# Editing a nanobody against a ribonuclease P protein

The target is the ribonuclease P protein component from Cytophagales: MKFTFPKSERLHSKKLIQELFNEGSSFYLYPFKIIFLPKEDLTSNQVLVSVSKKKFKKAVTRNKIKRLIKEAYRLNKHSLDPDADTSSKALIGYIYTGKEVMPFDFIESKLKKSLLRLRKELVESKDP

The starting nanobody, numbered sequentially rather than by an antibody scheme, is: EVQLVESGGGQVETGGSLRLSCQASGSTFSKSLVAWFRQRPGKEREFVATINDTGTRITYGSSVKGRFTISRDNAKSTVYLQMNSLKPEDTAVYYCYADSLFSESWGQGTQVTVSS

Computed backbone of the complex, before any changes:
């Protein structure tokens, strides 16, 4: 089991980011809003983490929140791995909706729940 | 599912102490992360402290660090918040929160009032 978070799993393409926000489905799971868009042509899931400049003025604070979310994802992303062809790959966005920097254990606990929900959504999106 | 009941709130003078308890019912308490939040008059609910399921990892909000202590007794299904050196700005409704993989629960809240 690998706990890496390589560049190929990080969503950077402006075009794909626009698609995610325009066409993605979403759900709330405090302290996140999660947006996702299954795509057939992806070889891996691609993840964006977003923290509002309006809510968090200091870059060091925003970067701390992003690191906590990315670390939680890196350690737990295996929950999305299908055993066979059981789920689609997706563009995924974690938008931080909290008003303060939550501790890692809280972020990780909630992110684990979000991955179970995402796995269910992605399996259901793969129709016969 | 977990039901949570807070107790131990009340009135105290500045510099005083209170001990809050959060009593849980249900089979998953020992697997839950537990947190305390508070809501001060006219403010949004804010984080106070958290403790992981085994009690080995604890985090405090910056406004309470060094004054408040969170602990748990899994045999009694209880989490405690020891509040020392209380200030008027600690006046709030304190809420217990439990989070496990498949459920989450909030308590009803207990009022803490710190007089000057």
């Amino acid at each position: 089991m690998k706990f890496t978070f390589p560049k190929s799993e990080r969503l950077h393409s402006k075009k794909l980011i626009q698609e995610l926000f325009n066409e993605g489905s979403s759900f709330y799971l405090y302290p996140f809003k999660i947006i996702f868009l299954p795509k057939e042509d992806l070889t891996s899931n691609q993840v964006l983490v977003s923290v509002s400049k309006k809510k968090f003025k200091k870059a060091v604070t925003r970067n701390k929140i992003k690191r906590l979310i990315k670390e939680a994802y890196r350690l737990n992303k295996h929950s999305l791995d299908p055993d066979a062809d059981t789920s689609s790959k997706a563009l995924i966005g974690y938008i931080y909706t909290g008003k303060e920097v939550m501790p890692f254990d809280f972020i990780e606990s909630k992110l684990k729940k979000s991955l179970l929900r995402l796995r269910k959504e992605l399996v259901e999106s793969k129709d016969p | 599912e977990v039901q949570l009941v807070e107790s131990g709130g009340g009135q105290v003078e500045t510099g005083g102490s209170l001990r809050l308890s959060c009593q849980a019912s249900g089979s998953t308490f020992s697997k839950s992360l537990v947190a305390w939040f508070r809501q001060r008059p006219g403010k949004e609910r804010e984080f106070v402290a958290t403790i992981n399921d085994t009690g080995t990892r604890i985090t405090y909000g910056s406004s309470v660090k060094g004054r408040f202590t969170i602990s748990r007794d899994n045999a009694k299904s209880t989490v405690y918040l020891q509040m020392n050196s209380l200030k008027p700005e600690d006046t709030a409704v304190y809420y217990c929160y439990a989070d496990s993989l498949f459920s989450e629960s909030w308590g009803q809240g207990t009022q803490v009032t710190v007089s000057s």

Every structure and binding effect described here is a computational prediction, not a measurement.

## CDR3 and CDR1

Does proline in place of the binder's Asp99, with aspartate in place of Leu101, strengthen or weaken the complex? It weakens the predicted complex greatly. In the starting CDR3, Asp99 forms salt bridges with target Lys110 and Lys113 and a hydrogen bond with Ser109, while Leu101 rests on target Leu116. The variant has no reliable pose, and either edit could be responsible.

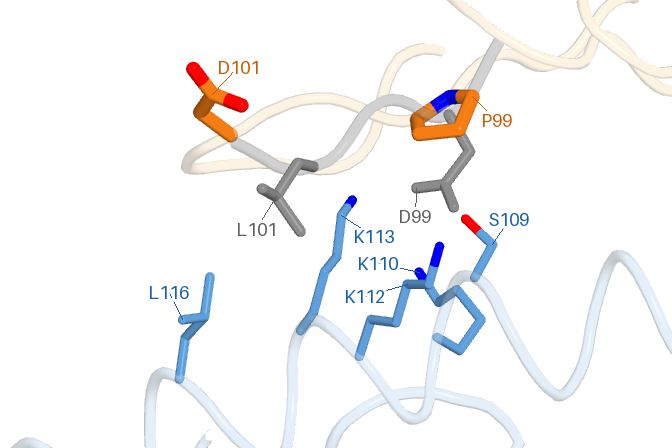
Proline and aspartate (orange) in place of Asp99 and Leu101 (gray), overlaid on the earlier pose beside target Lys110, Lys113 and Leu116 (blue). Here and below, any dashes link polar atoms that lie close in one sampled model; the text goes by what most predictions agree on, which may be fewer bonds.

What happens to binding with aspartate in place of Ser32? It is predicted to go down. Neither side chain at this CDR1 position holds a steady contact, but the binder's Asp99 loses its salt bridge to target Lys110, suggesting an indirect cost.

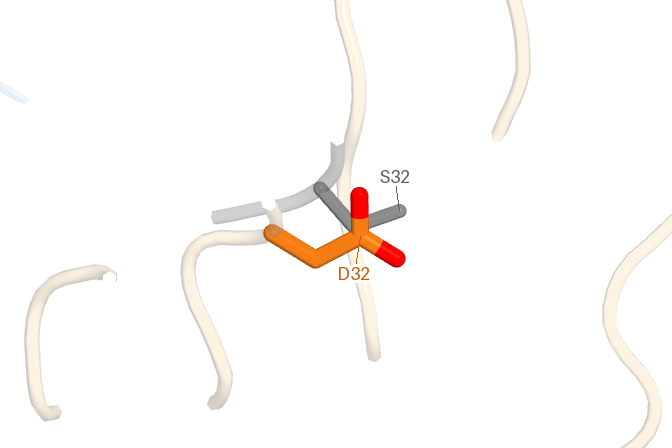
Aspartate in place of Ser32, with no target residue near enough to draw.

Is the nanobody a worse binder with glutamate in place of Asp99 and methionine in place of Phe102? Yes, far worse by prediction. Glutamate keeps the charge but lengthens the side chain, and methionine replaces a CDR3 ring that lies against target Leu116. With no dependable pose, their effects cannot be separated.

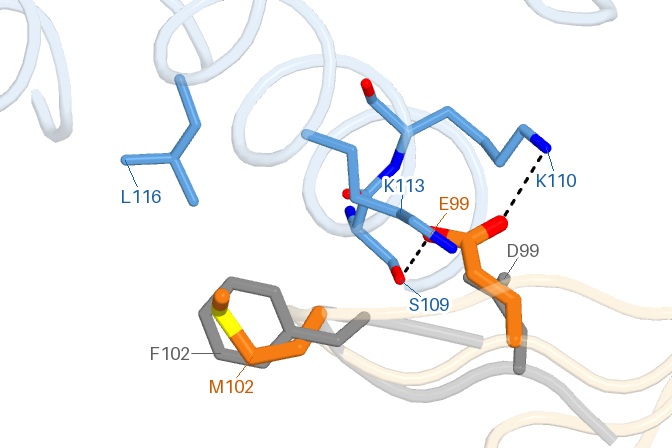
Glutamate and methionine in place of Asp99 and Phe102, near target Lys110, Lys113 and Leu116.

With methionine in place of Leu33 and histidine in place of Asp99, would binding suffer? Yes, predicted binding suffers badly. Leu33 in CDR1 sits against target Asp105 and Phe106, and histidine removes the negative charge facing the target's lysines. The new contacts are uncertain, and the starting design remains the current lead.

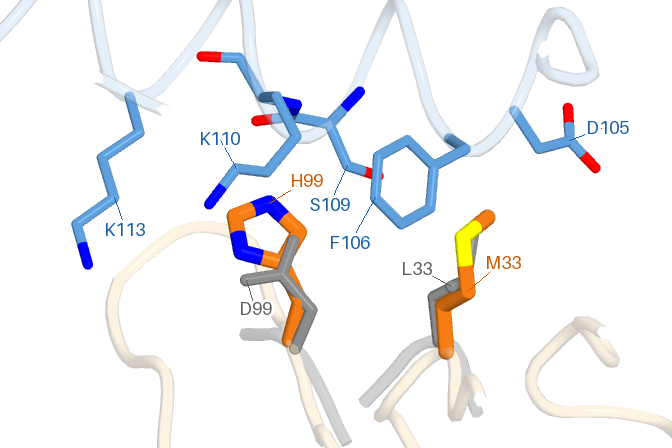
Methionine and histidine in place of Leu33 and Asp99, near target Asp105, Phe106, Lys110 and Lys113.

## CDR2 and CDR3

Should aspartate in place of both Asn52 and Glu104 be avoided? No, the pair boosts predicted binding, and this variant becomes the current lead. Position 52 in CDR2 gives up a faint contact with target Asp105. In CDR3, the shorter Asp104 keeps the salt bridge to target Lys110 and adds a hydrogen bond to the backbone of target Tyr30.

The pose also shifts. The binder's Lys31, Arg57 and Thr59 gain polar contacts with target Lys113, Glu108 and Asp105 respectively, while others go, including Asp99's hydrogen bond to target Ser109. Neither edit can take the credit alone.

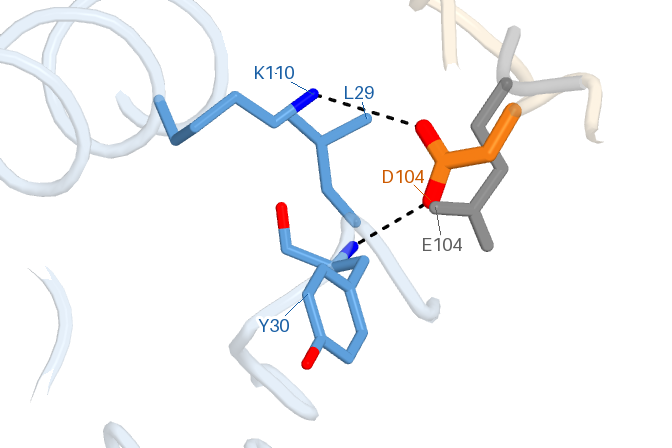
Aspartate in place of Glu104 near target Leu29, Tyr30 and Lys110, with the earlier binder overlaid on the new pose.

Is asparagine in place of Ser100 affinity-enhancing, affinity-reducing or neutral? It reduces predicted affinity. This CDR3 position merely trades a brush with target Leu29 for one with Lys113. The cost may lie elsewhere, as Thr59 loses its hydrogen bond to target Asp105 and Leu101 leaves target Arg117.

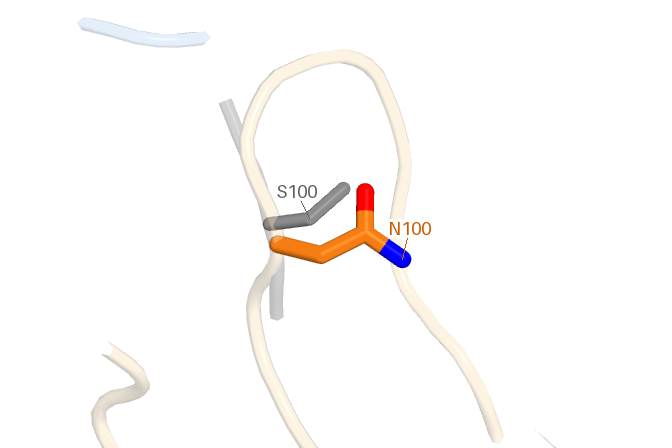
Asparagine in place of Ser100, with the earlier binder overlaid on the new pose and no target residue in range.

## Along the target helix

Does isoleucine in place of Leu33, with tyrosine in place of Leu101, strengthen or weaken the complex? It sharply weakens the modelled complex. In the current lead, Leu33 meets target Phe106, and Leu101 nestles against target Lys113, Leu116 and Arg117. Altered branching or a bulky ring may fit poorly, but no clear pose emerges to show it.

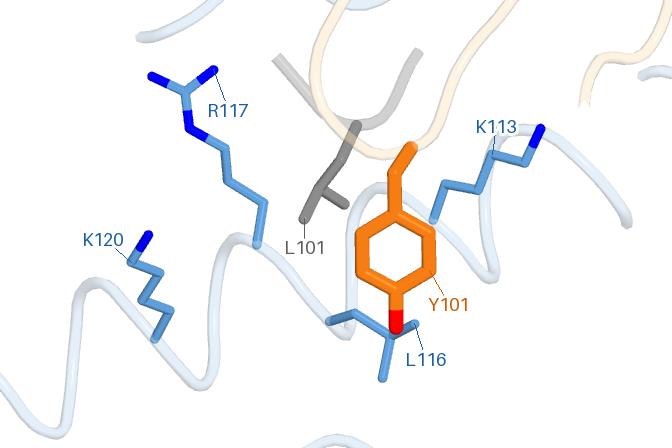
Tyrosine in place of Leu101, near target Lys113, Leu116 and Arg117.

What happens to binding with valine in place of Asp104? It is expected to fall steeply. Valine's side chain can neither hydrogen-bond to the backbone of target Tyr30 nor pair with Lys110. The variant's pose is unresolved, but this lone edit suggests the site needs a polar group.

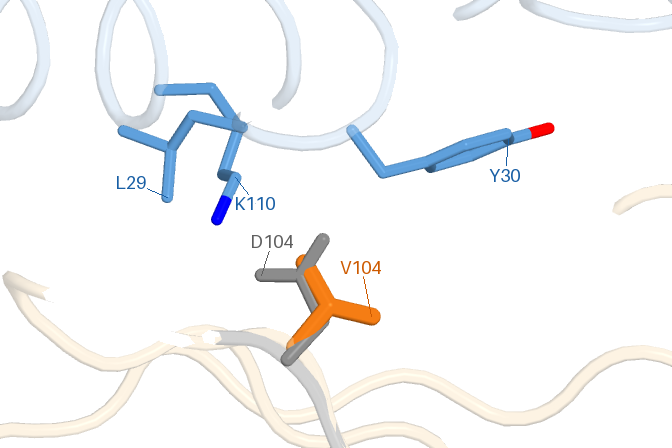
Valine in place of Asp104, overlaid on the earlier pose beside target Leu29, Tyr30 and Lys110.

Is the binder worse than the current lead with serine in place of Asp99? Yes, its computed binding is far worse. Ser99 still makes hydrogen bonds with target Lys110 and Lys113, but the salt bridges vanish, and the binder's Phe37 and Tyr97 come away from target Phe106. Hydrogen bonding seems a poor substitute for charge between these lysines.

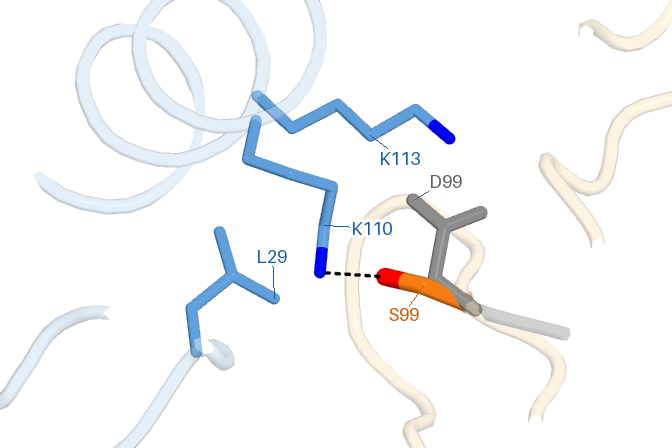
Serine in place of Asp99, near target Leu29, Lys110 and Lys113.

With phenylalanine in place of Leu33 and proline in place of Phe102, would binding suffer? Yes, severely, according to the prediction. A ring at 33 may crowd target Phe106, while proline could disrupt Phe102's packing and backbone hydrogen bond with target Arg117. Without a trustworthy pose, both ideas remain guesses.

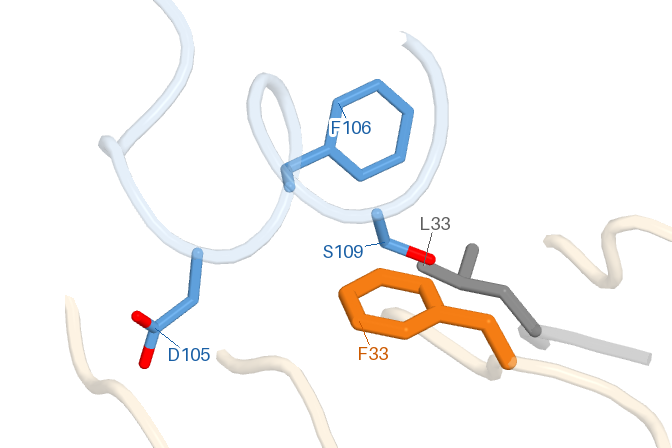
Phenylalanine in place of Leu33, near target Asp105, Phe106 and Ser109.

Should serine in place of Asp99, with tyrosine in place of Phe102, be avoided? Yes, predicted binding drops. Ser99 offers a hydrogen bond to target Lys110 instead of the salt bridges, and Tyr102 only grazes target Arg117 and Lys120. The drop is smaller than with serine alone, so tyrosine may compensate, though the contacts do not explain how.

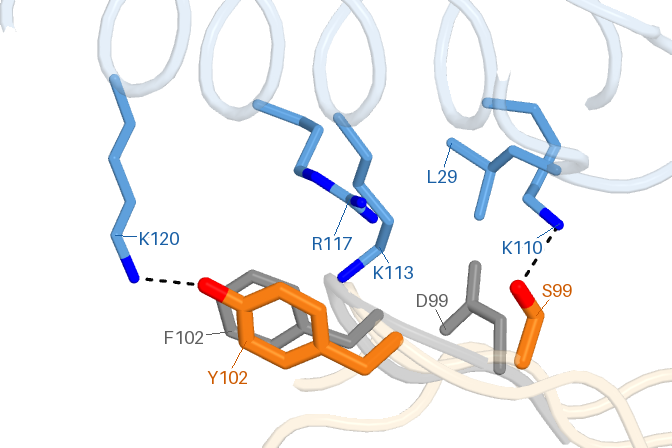
Serine and tyrosine in place of Asp99 and Phe102, near target Lys110, Lys113, Arg117 and Lys120.

Is phenylalanine in place of Leu33, with tyrosine in place of Phe102, affinity-enhancing, affinity-reducing or neutral? It strongly reduces computed affinity. The edits alter the partners of target Phe106 and Arg117, and the binder can no longer be placed reliably. Both variants with Phe33 fare badly, which casts suspicion on it without isolating it.

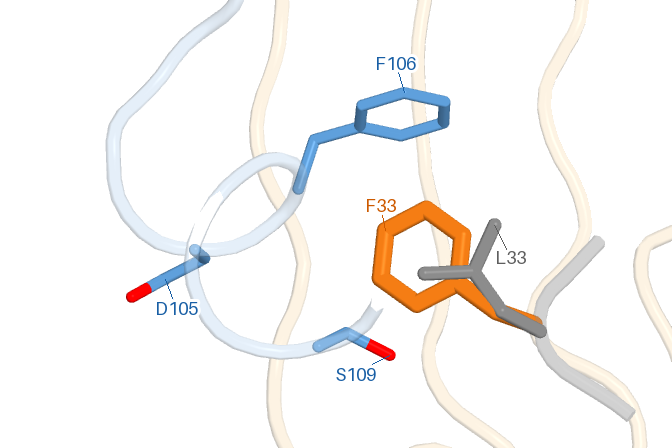
Phenylalanine in place of Leu33, with target Asp105, Phe106 and Ser109 alongside.

## Around target Pro103 and Asp105

Does lysine in place of Ala35, with isoleucine in place of Thr59, strengthen or weaken the complex? The predicted complex is much weaker. Ala35 in CDR1 just reaches target Phe106, while Thr59 in CDR2 leans on target Pro103 and hydrogen-bonds to Asp105. A long, charged side chain may be unwelcome beside the aromatic ring, though the variant's pose is too uncertain to say.

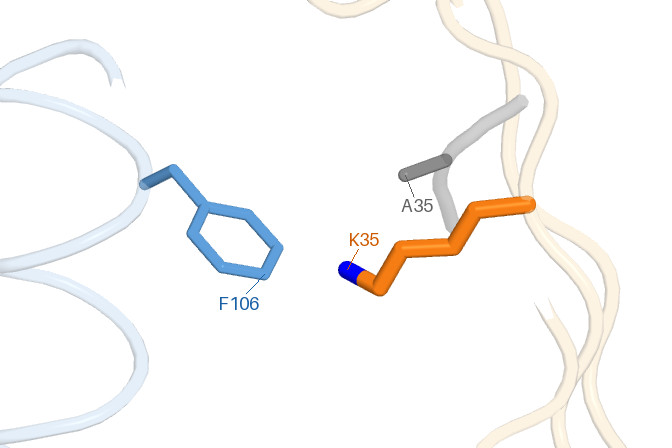
Lysine in place of Ala35, beside target Phe106.

What happens to binding with lysine in place of Arg57? It is predicted to go up, and the edit joins the current lead. Arg57 in CDR2 pairs with target Asp105 and Glu108 but also sits near the target's positive Lys112. Lysine keeps the Glu108 salt bridge without that close approach, so reduced repulsion may explain the gain. Elsewhere, Asp104 settles against target Tyr30, while Phe37 leaves target Phe106 and Thr59 loses its hydrogen bond.

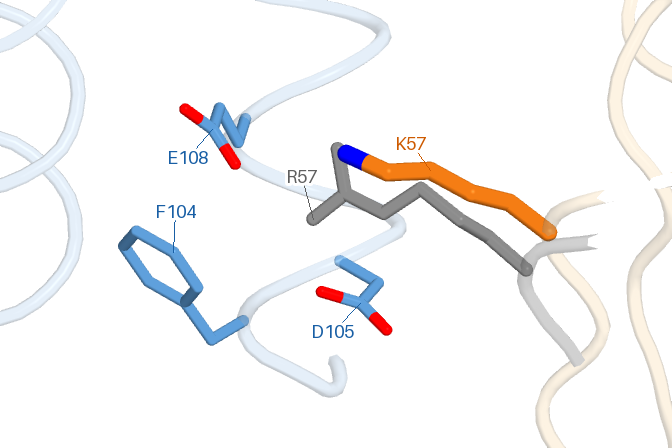
Lysine in place of Arg57, near target Phe104, Asp105 and Glu108.

Is the binder worse with asparagine in place of Thr59 and proline in place of Ser100? No, it is predicted to bind better, and both edits enter the current lead. Asn59 stays against target Pro103, and Pro100 makes no lasting contact. CDR3 rearranges its grip: Phe102 gains contacts with target Lys113, Leu116 and Arg117, Leu101 releases the latter two, and Asp104 loses its salt bridge. Proline may favor this loop shape, but neither edit is tested alone.

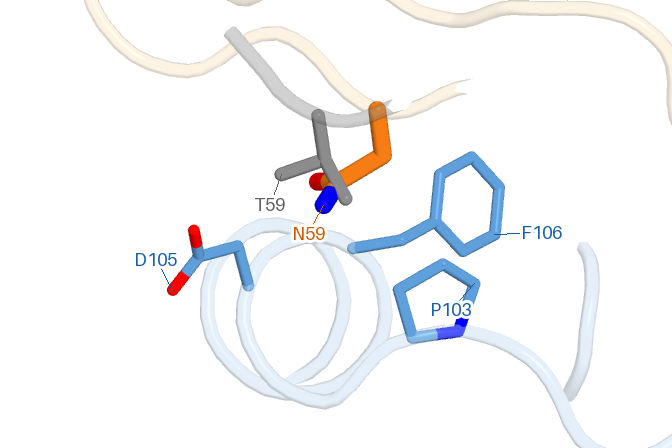
Asparagine in place of Thr59, near target Pro103, Asp105 and Phe106.

## CDR1 and target Lys113

Is glutamate in place of Lys31, with isoleucine in place of Asn59, affinity-enhancing, affinity-reducing or neutral? It is about neutral in the prediction, so the current lead stays. Position 31 loses its backbone hydrogen bond to target Lys113, while Ile59 spreads from target Pro103 onto Asp105 and Phe106. Some packing by the binder's Phe47, Lys57 and Asp99 also disappears, so gains and losses may cancel.

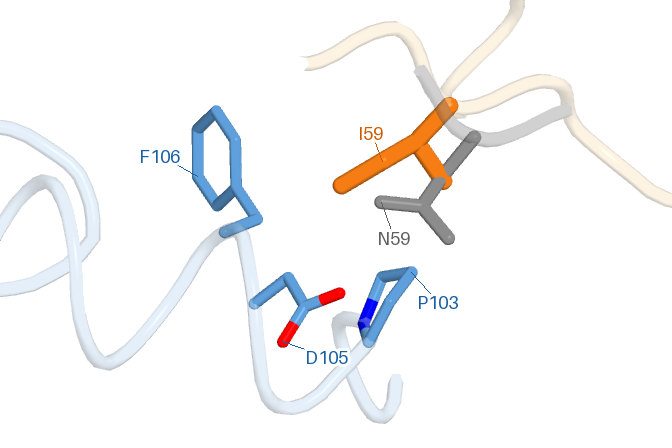
Isoleucine in place of Asn59, near target Pro103, Asp105 and Phe106.

With glutamate in place of Ser32 and serine in place of Leu33, would binding suffer? Yes, modelled binding suffers greatly. Glu32 turns a glancing contact with target Lys113 into a salt bridge, but Ser33 gives up leucine's packing against target Phe106 and Lys110, and Lys31 loses its backbone hydrogen bond. The new charge pair apparently cannot repay those losses.

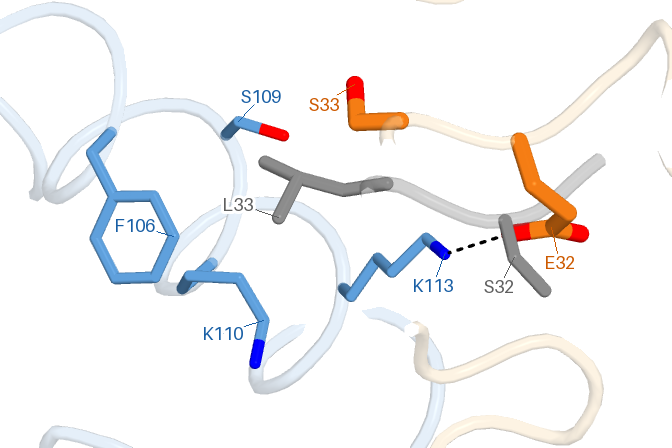
Glutamate and serine in place of Ser32 and Leu33, near target Phe106, Lys110 and Lys113.

## The whole interface

The best design, predicted to bind far better than the start, carries Asp52, Lys57, Asn59, Pro100 and Asp104: EVQLVESGGGQVETGGSLRLSCQASGSTFSKSLVAWFRQRPGKEREFVATIDDTGTKINYGSSVKGRFTISRDNAKSTVYLQMNSLKPEDTAVYYCYADPLFSDSWGQGTQVTVSS

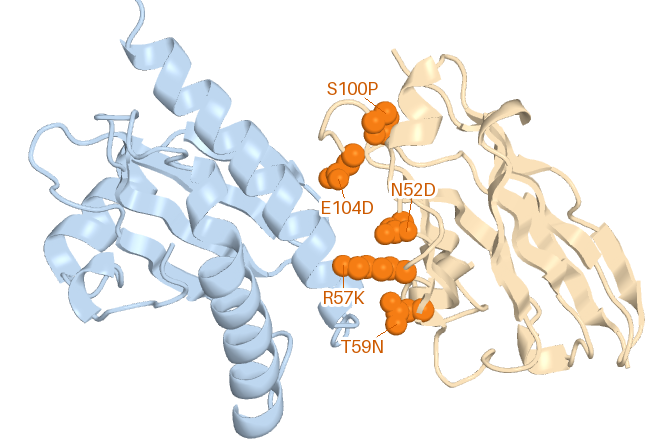
The final complex, with the target pale blue, the binder pale orange and the changed side chains as orange spheres.

The predictions favor short acidic side chains in CDR3: Asp99 between target Lys110 and Lys113, and Asp104 at the backbone of target Tyr30. Around them they favor hydrophobic packing, with Leu33 on target Phe106 and Phe102 along target Lys113, Leu116 and Arg117. In CDR2, lysine is preferred to arginine at 57, beside target Asp105. Asp52, Asn59 and Pro100 have support only as parts of paired edits, as does the choice of aspartate over glutamate at 104.

Unedited residues complete the modelled interface. The binder's Phe37, Tyr97 and Trp106 gather around target Tyr30, Phe47 covers target Met102 and Pro103, and Glu44 pairs with target Lys99.

The predictions argue most directly against removing the acid at 99 or 104, and also against aspartate at 32 and asparagine at 100. Every variant that changes Leu33, Ala35, Leu101 or Phe102 loses ground too, though always alongside another edit, so those residues are best kept unless an isolated edit suggests otherwise.